Side-chain swaps in a minibinder against a Tox-PL-2 domain

A tyrosine stands out at this site, offering both an aromatic ring and a hydroxyl group from a helix bordered by loops. It belongs to our target, a Tox-PL-2 domain-containing protein from Capnocytophaga. Every structure and outcome here is a computed prediction, untested by experiment.

The target sequence: MFDSNIQVDVFGLDCNTIEKVRELVDKIPDEDKAIFKCKDFAEKLKSLMKEAGITGKHIQIQNVIAPNIISKKNGIIGKNKFHEAIEIDSIVFDNLETKGVKLDNWLDDIDFHFNNKYKTQYINILEW

The starting binder, 70 residues long: SMTKAEKKAQIAQQMLDLLDEMKARFERADEQYGSPVLLQREIDAVKADFQARFNALNKELMEVEKWPDN

Predicted complex (target, then binder):
């Protein structure tokens, strides 16, 4: 028989993991959550997640037409062709969305599906 | 005269307007061209035109970044 004191949350596992990732984000210095710090934020969060045994995806949006990445919400969020984030369970964390947002909303904010359709923007994904 | 922050905001708005214009151009191309060859030729022309216009705005932005912060 299983130990009755061990709590198993089959349907809450994703919620617990997301809250754990938010705790890891709180360990990242505010300077790495500033505008244009997407790579520093993503690398630090990925490192913390690896230490905690949490797997995820490192997303890189690559703009072809200009060095600028434009967010509907935040204006110019990139100036070197790239914007980077960490995705886990369809939730994306970046330097500006530190509590996480749904992947579909994150992509919509930069108009990714339109831009990708016309080959002005690409996505690269590295899993760990 | 404009401050650095005001000028950067103006350029950012110009970039947003340029994105909206490019989107409209791509949508019109899809409506107007049934031939895959003609459509692709128009899409390539739109990309080249807007790349030049974005680069010009980015060049302005890079010059404004050199302004004093006051």
């Amino acid at each position: 028989m299983f130990d009755s004191n061990i709590q198993v949350d089959v349907f809450g596992l994703d919620c617990n993991t997301i809250e754990k990732v938010r705790e890891l984000v709180d360990k990242i210095p505010d300077e790495d959550k500033a505008i244009f710090k997407c790579k520093d934020f993503a690398e630090k969060l990925k490192s913390l997640m690896k230490e905690a045994g949490i797997t995820g995806k490192h997303i890189q949006i690559q703009n072809v037409i200009a060095p600028n990445i434009i967010s509907k919400k935040n204006g110019i969020i990139g100036k070197n062709k790239f914007h980077e984030a960490i995705e886990i369970d369809s939730i994306v964390f970046d330097n500006l969305e530190t509590k996480g947002v749904k992947l579909d909303n994150w992509l919509d904010d930069i108009d990714f599906h339109f831009n990708n359709k016309y080959k002005t923007q690409y996505i690269n994904i590295l899993e760990w | 005269s404009m401050t650095k922050a005001e000028k950067k905001a103006q350029i950012a708005q110009q970039m947003l307007d340029l994105l909206d214009e490019m989107k409209a151009r791509f949508e019109r191309a899809d409506e107007q061209y049934g031939s895959p060859v003609l459509l692709q030729r128009e899409i390539d022309a739109v990309k080249a035109d807007f790349q030049a216009r974005f680069n010009a705005l980015n060049k302005e932005l890079m010059e404004v970044e050199k302004w004093p912060d006051n």

That tyrosine is target Tyr118, with Phe114 nearby, while the target's loops present Ile65, Ile70 and Ile76. The binder lays two helices across these residues. Each candidate is built from, and compared with, the best design so far, which we call the reference.

Problem. How does swapping binder Phe54 to Leu and Leu61 to Phe, both in the second helix, alter the interaction?

Solution. The predicted interaction is greatly enhanced, and this candidate becomes the reference. Leu54 keeps the old contacts with target Ile65 and Ala66. Where Leu61 only grazes target Asn68 and Ile76, Phe61 rests against target Phe36 and Ile76. Binder Lys47 also gains a hydrogen bond to the backbone of target Tyr118. The new ring plausibly fills a hydrophobic patch, though the swaps share the credit.

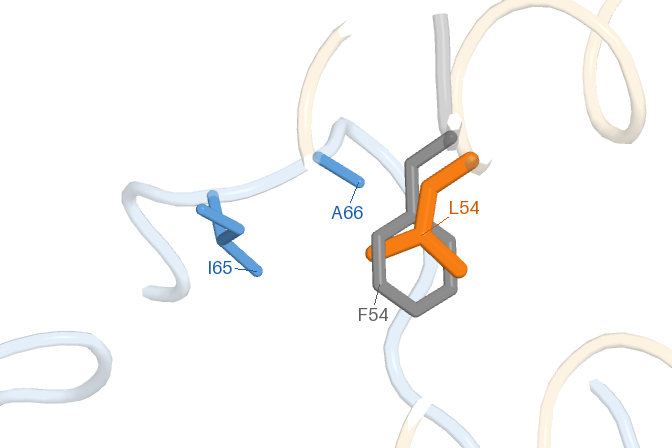
Binder Phe54 to Leu beside target Ile65 and Ala66, with the old side chain gray, the new one orange and target residues blue. Dashes in these pictures mark polar contacts in a single prediction; the description keeps to bonds found in a majority of the models.

Problem. What happens to affinity when the binder takes Phe26 to Leu in the first helix and Phe50 to Ile in the second?

Solution. Predicted affinity rises, and both swaps are carried forward. Leu26 stays against target Phe114 and Tyr118 but gives up Thr120. Ile50 reaches target Ile65, whereas Phe50 has no lasting partner, and binder Gln51 gains a hydrogen bond to that isoleucine's backbone. Smaller side chains may let the helices settle more snugly.

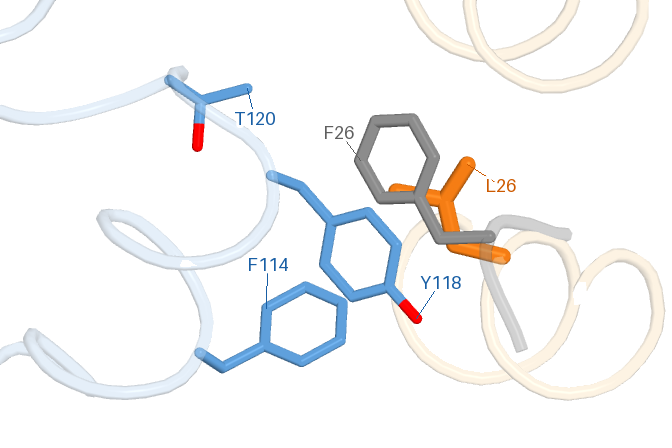
Binder Phe26 to Leu, with target Phe114, Tyr118 and Thr120.

Problem. Weaker or stronger: the binder with Ala12 to Leu in the first helix and Glu65 to Val in the second?

Solution. Weaker, by prediction, so the reference stays. Leu12 meets target Gly75 and Ile76, just as alanine does. Val65 cannot keep the glutamate's salt bridge to target Lys79, and binder Phe61 loses target Phe36. Giving up a charge pair without gaining a partner may explain the decline.

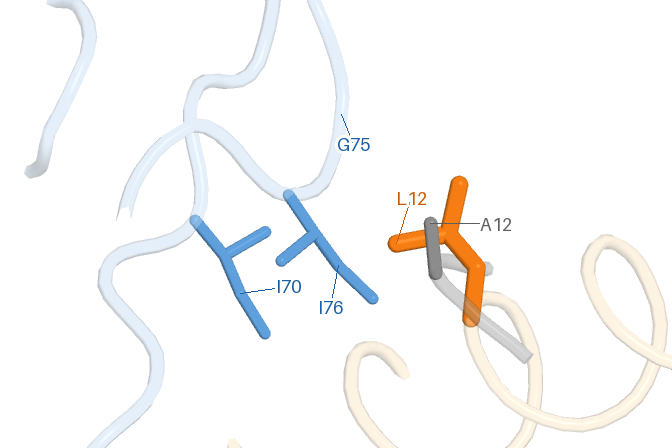
Binder Ala12 to Leu, with target Ile70, Gly75 and Ile76.

Problem. In which direction do Leu16 to Ile and Asp30 to Trp, both in the binder's first helix, shift affinity?

Solution. Downward; computed affinity drops sharply. Ile16 retains target Ile70 but loses Lys72. Trp30 touches and hydrogen-bonds to target Tyr118, as aspartate does, and adds contact with target Lys117. A bulky ring may suit that positively charged edge less well than a small acid, or the differently branched isoleucine may fit poorly.

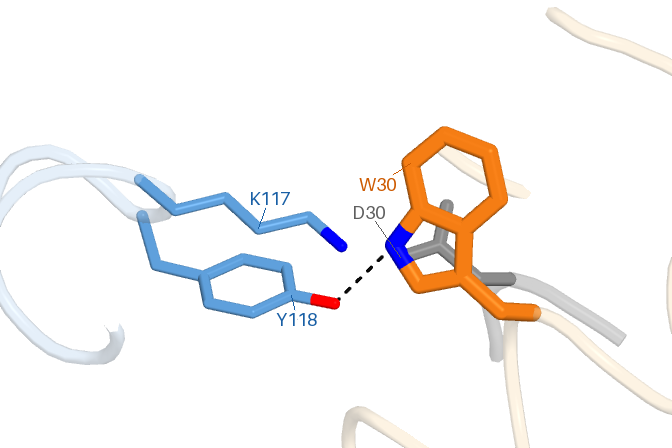
Binder Asp30 to Trp, with target Lys117 and Tyr118.

Problem. How would you describe the impact of binder Met22 to Trp and Gln51 to Ile, one in each helix?

Solution. Strongly negative, the prediction says. Trp22 keeps target Ile65 and adds Thr120. Ile51 also touches target Ile65, but its side chain cannot hydrogen-bond to the backbone there. Binder Lys47 and Ile50 both lose that target residue, which suggests crowding around it.

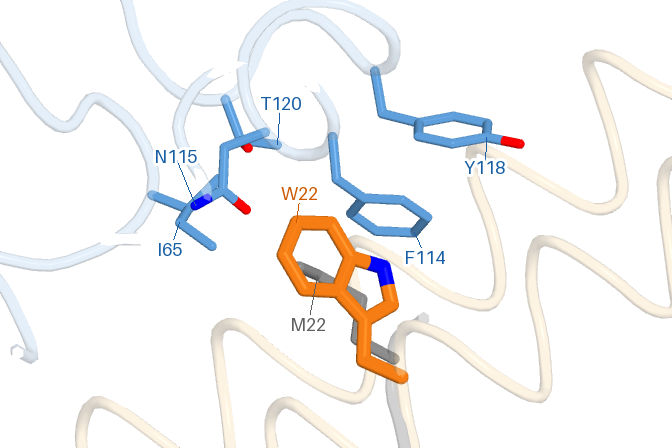
Binder Met22 to Trp, with target Ile65, Phe114, Tyr118 and Thr120.

Problem. How is the interaction altered by Ile11 to Val in the binder's first helix and Lys47 to Trp in its second?

Solution. The modelled interaction is greatly diminished. Position 11 only brushes target Ile76 either way. Trp47 adds target Val64 and Lys119 to the lysine's contacts with target Ile65 and Thr120, but forfeits the hydrogen bond to the target's Tyr118 backbone. Broader contact apparently does not repay that loss.

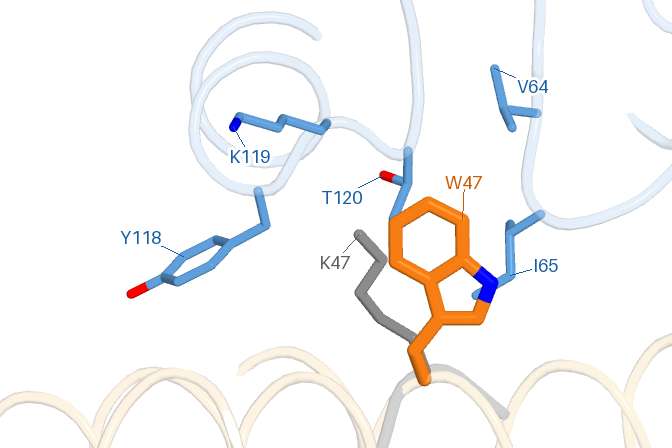
Binder Lys47 to Trp, with target Val64, Ile65, Tyr118, Lys119 and Thr120.

Problem. What happens to affinity when Leu16 to Pro and Phe61 to Met enter the binder?

Solution. Predicted affinity falls steeply. Pro16 holds target Ile70 but not Lys72, Met61 lets go of target Phe36 and Ile76, and binder Glu65 loses its salt bridge. Proline lacks the amide hydrogen a helix relies on, so strain in the first helix may compound the lost ring.

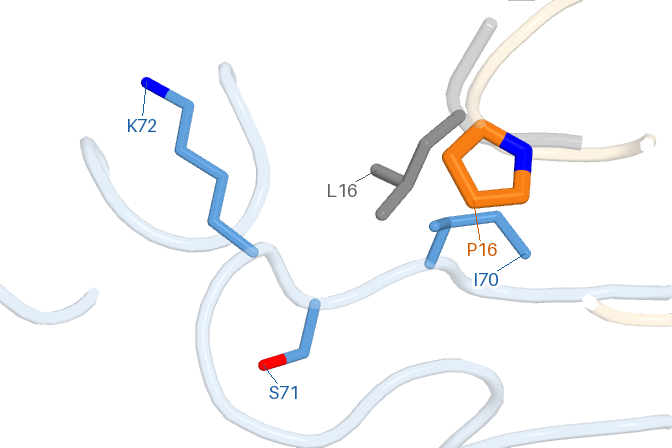
Binder Leu16 to Pro, with target Ile70, Ser71 and Lys72.

Problem. Weaker or stronger: the binder with Leu26 to Phe and Ile50 to Pro?

Solution. Much weaker, as modelled. Phe26 meets target Phe114 and Tyr118 as leucine does, but Pro50 loses target Ile65. Binder Ile43 and Lys47 both part from target Tyr118, consistent with proline distorting the second helix.

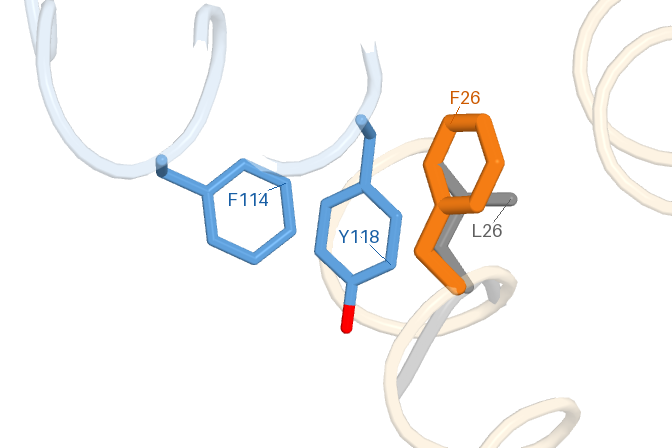
Binder Leu26 to Phe, with target Phe114 and Tyr118.

Problem. Which way does Gln32 to Lys, in the binder's first helix, shift affinity?

Solution. Neither way; predicted affinity is about unchanged, and the swap is not kept. Neither side chain has a lasting target contact, so the added charge presumably finds no partner.

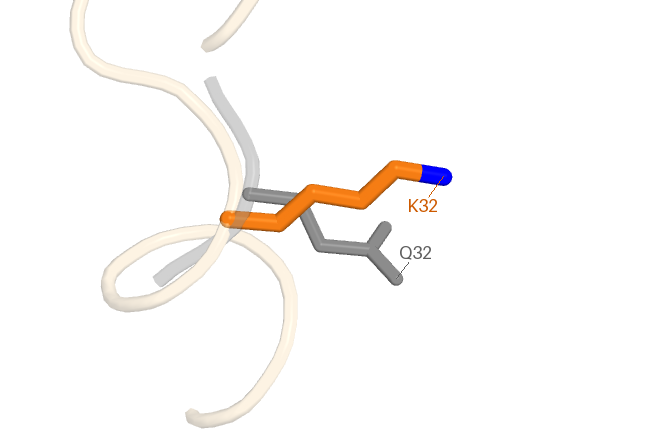
Binder Gln32 to Lys, with no target residue near enough to draw.

Problem. How would you describe the impact of binder Leu26 to Phe together with Leu54 to Phe?

Solution. The expected impact is strongly negative. Phe26 adds target Thr120 to Phe114 and Tyr118, but Phe54 retains only target Ala66, losing Ile65. Binder Met22 loses target Ile65 too. Together, the rings may prop the helices away from that loop.

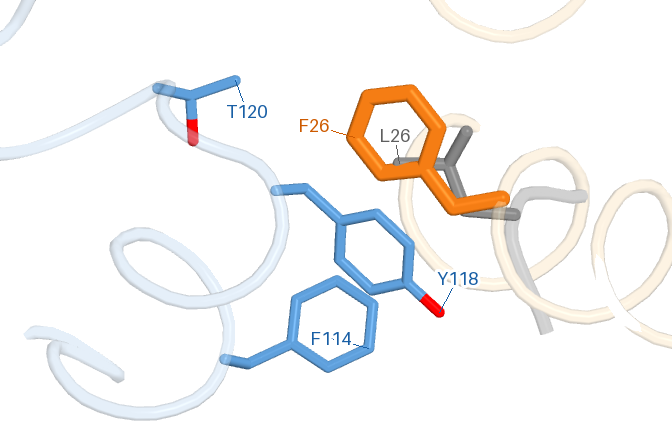
Binder Leu26 to Phe, with target Phe114, Tyr118 and Thr120.

Problem. How does Lys59 to Ala, in the binder's second helix, alter the interaction?

Solution. It leaves the predicted interaction essentially unaltered, and the reference stands. Neither lysine nor alanine steadily engages the target here, so trimming the side chain seems to cost little.

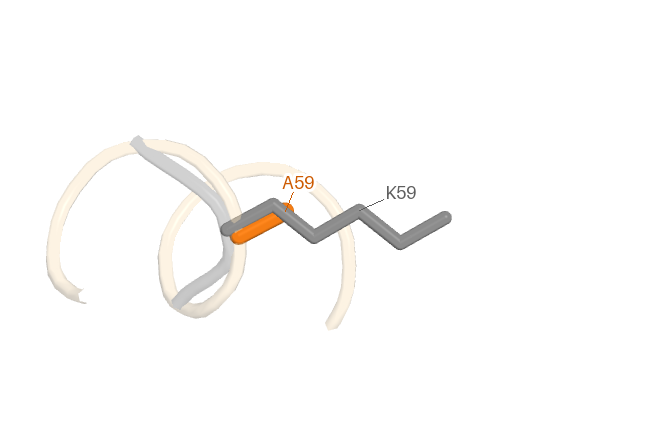
Binder Lys59 to Ala, with no target residue near enough to draw.

Problem. What happens to affinity with Lys23 to Ile and Glu27 to Phe in the binder's first helix?

Solution. Computed affinity falls sharply. In the reference, Lys23 forms a salt bridge with target Asp111 and lies against Phe114, while Glu27 just skims target Phe114 and Tyr118. The candidate cannot be placed reliably on the target, so its contacts are unknown. Removing the charge pair is one plausible cause.

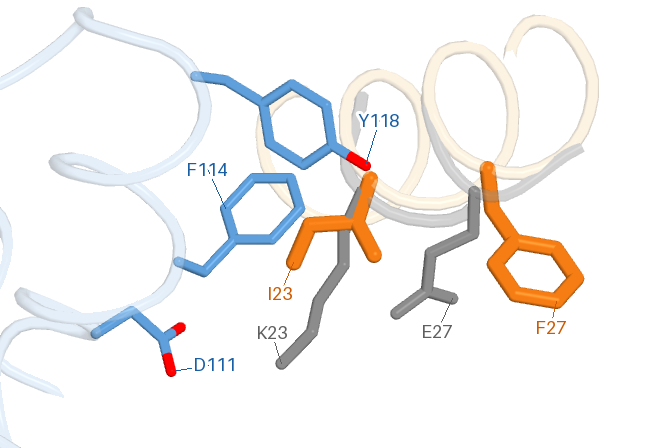
Binder Lys23 to Ile and Glu27 to Phe, with target Asp111, Phe114 and Tyr118.

Problem. Weaker or stronger: the binder with Leu54 to Met?

Solution. Weaker, by prediction. Methionine keeps target Ala66 but loses Ile65, and binder Ile50 slips off that residue as well. This lone swap suggests that leucine's compact, branched shape fits the loop better than a flexible chain of similar size.

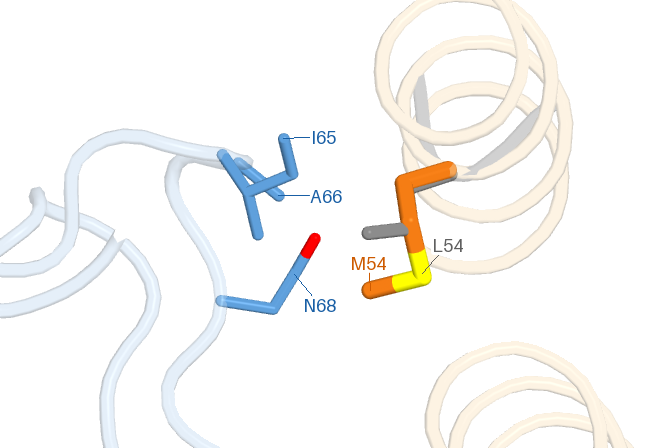
Binder Leu54 to Met, with target Ile65, Ala66 and Asn68.

Problem. In which direction do binder Leu26 to Met and Lys47 to Glu move affinity?

Solution. Downward; a large drop is predicted. Met26 preserves the contacts with target Phe114 and Tyr118. Glu47 still touches target Ile65 and Thr120, but the bond to the target's Tyr118 backbone disappears. A carboxylate cannot donate a hydrogen bond as lysine does, which may contribute.

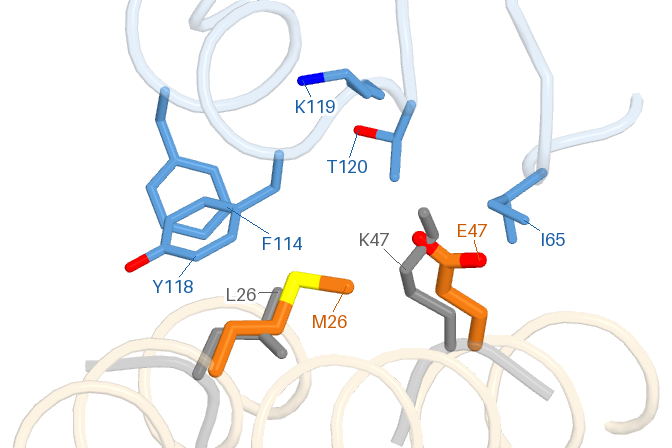
Binder Lys47 to Glu and Leu26 to Met, with target Ile65, Phe114, Tyr118 and Thr120.

Problem. How would you describe the impact of binder Lys47 to Ser on its own?

Solution. Strongly negative, as computed. Serine makes only glancing contact with target Ile65 and Thr120 and loses the hydrogen bond to target Tyr118. Here the effect belongs to position 47 alone. Alongside the tryptophan and glutamate candidates, it suggests a need for both reach and a positively charged donor at the tip.

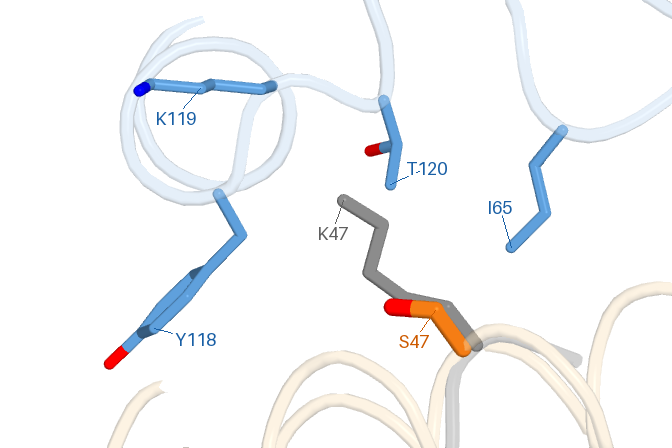
Binder Lys47 to Ser, with target Ile65, Tyr118, Lys119 and Thr120.

Problem. How do binder Ala12 to Phe and Leu26 to Gln alter the interaction?

Solution. The predicted interaction is diminished. Phe12 adds target Ile70 to Gly75 and Ile76, and Gln26 remains against target Phe114 and Tyr118, but binder Glu65 loses its salt bridge. A polar amide may suit those rings poorly, or the bulk at position 12 may shift the binder.

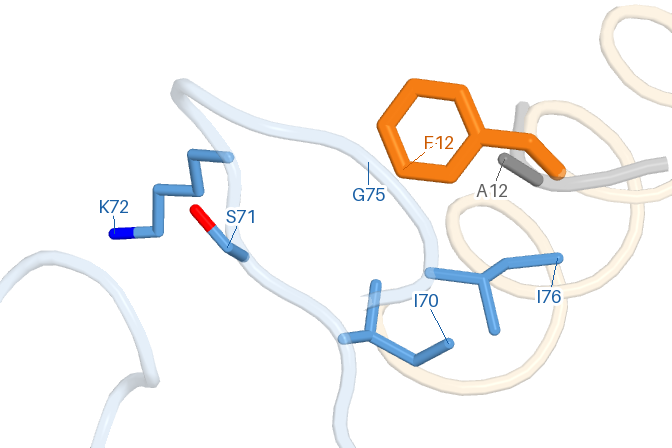
Binder Ala12 to Phe, with target Ile70, Gly75 and Ile76.

Problem. What happens to affinity when Lys8 to Ile is introduced early in the binder's first helix?

Solution. Predicted affinity rises, and this candidate becomes the reference. Lys8 has no lasting target contact, and Ile8 only brushes target Ile76. A nonpolar neighbor may suit that residue, but so light a touch hardly explains the gain. Binder Gln51 loses its hydrogen bond to the target backbone, so that bond appears dispensable.

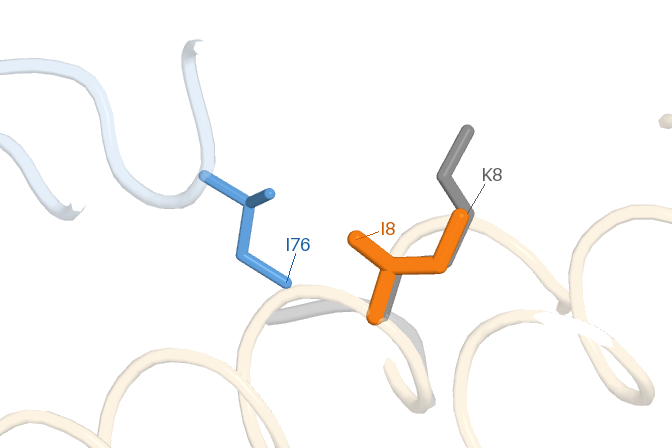
Binder Lys8 to Ile, with target Ile76.

Problem. Weaker or stronger: the binder with Asn55 to Val and Phe61 to Val in its second helix?

Solution. Weaker, as modelled, and neither swap is kept. Val55 gives up faint contacts with target Ile65, Ala66 and Pro67. Phe61 spans target Phe36, Ile76 and Lys79 in this reference, whereas Val61 reaches only Ile76, and binder Glu65 loses its salt bridge. Valine is probably too short to cover the patch.

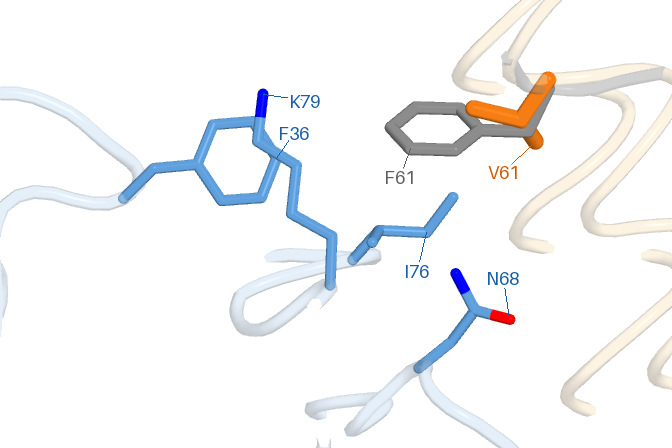
Binder Phe61 to Val, with target Phe36, Asn68, Ile76 and Lys79.

The best design overall carries Lys8 to Ile, Phe26 to Leu, Phe50 to Ile, Phe54 to Leu and Leu61 to Phe. It is predicted to bind far better than the start, with a confidently modelled interface.

Its sequence: SMTKAEKIAQIAQQMLDLLDEMKARLERADEQYGSPVLLQREIDAVKADIQARLNALNKEFMEVEKWPDN

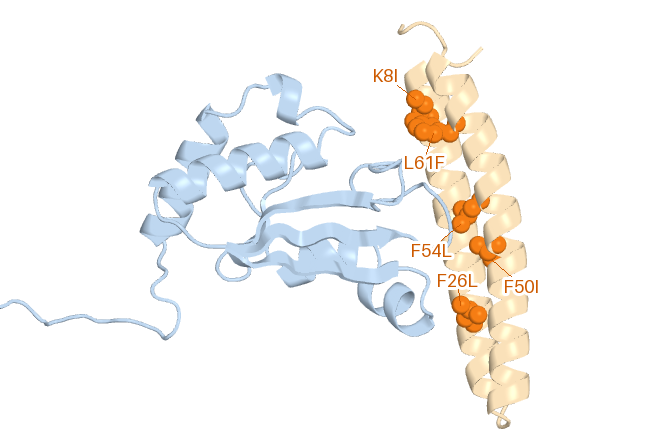
The whole final complex, with the target pale blue, the binder pale orange and side chains that differ from the start as orange spheres.

What, then, does this target want? Along its loops, the predictions favor hydrophobic side chains of fitting shape: binder Leu54 against target Ile65 and Ala66, and the ring of binder Phe61 across target Phe36 and Ile76. Binder Met15, Leu16 and Leu19 cover target Ile70, binder Met22 meets target Ile65, and isoleucine is preferred to lysine at binder position 8. Binder Leu26, facing target Phe114 and Tyr118, is favored together with Ile50, though neither is tested alone.

Among polar contacts, the clearest preference is for binder Lys47, reaching the backbone of target Tyr118. The favored design also pairs binder Lys23 with target Asp111, binder Glu65 with target Lys79 and binder Asp30 with target Tyr118, although the evidence for these comes from paired swaps.

The predictions disfavor serine at binder position 47 and methionine at 54. With less certainty about the individual swaps, they also disfavor proline within either helix, removal of the ring at 61, and extra bulk at 12, 22, 30 or 47. Touching more of this target is not enough: they favor side chains that fit while leaving their neighbors' main contacts in place.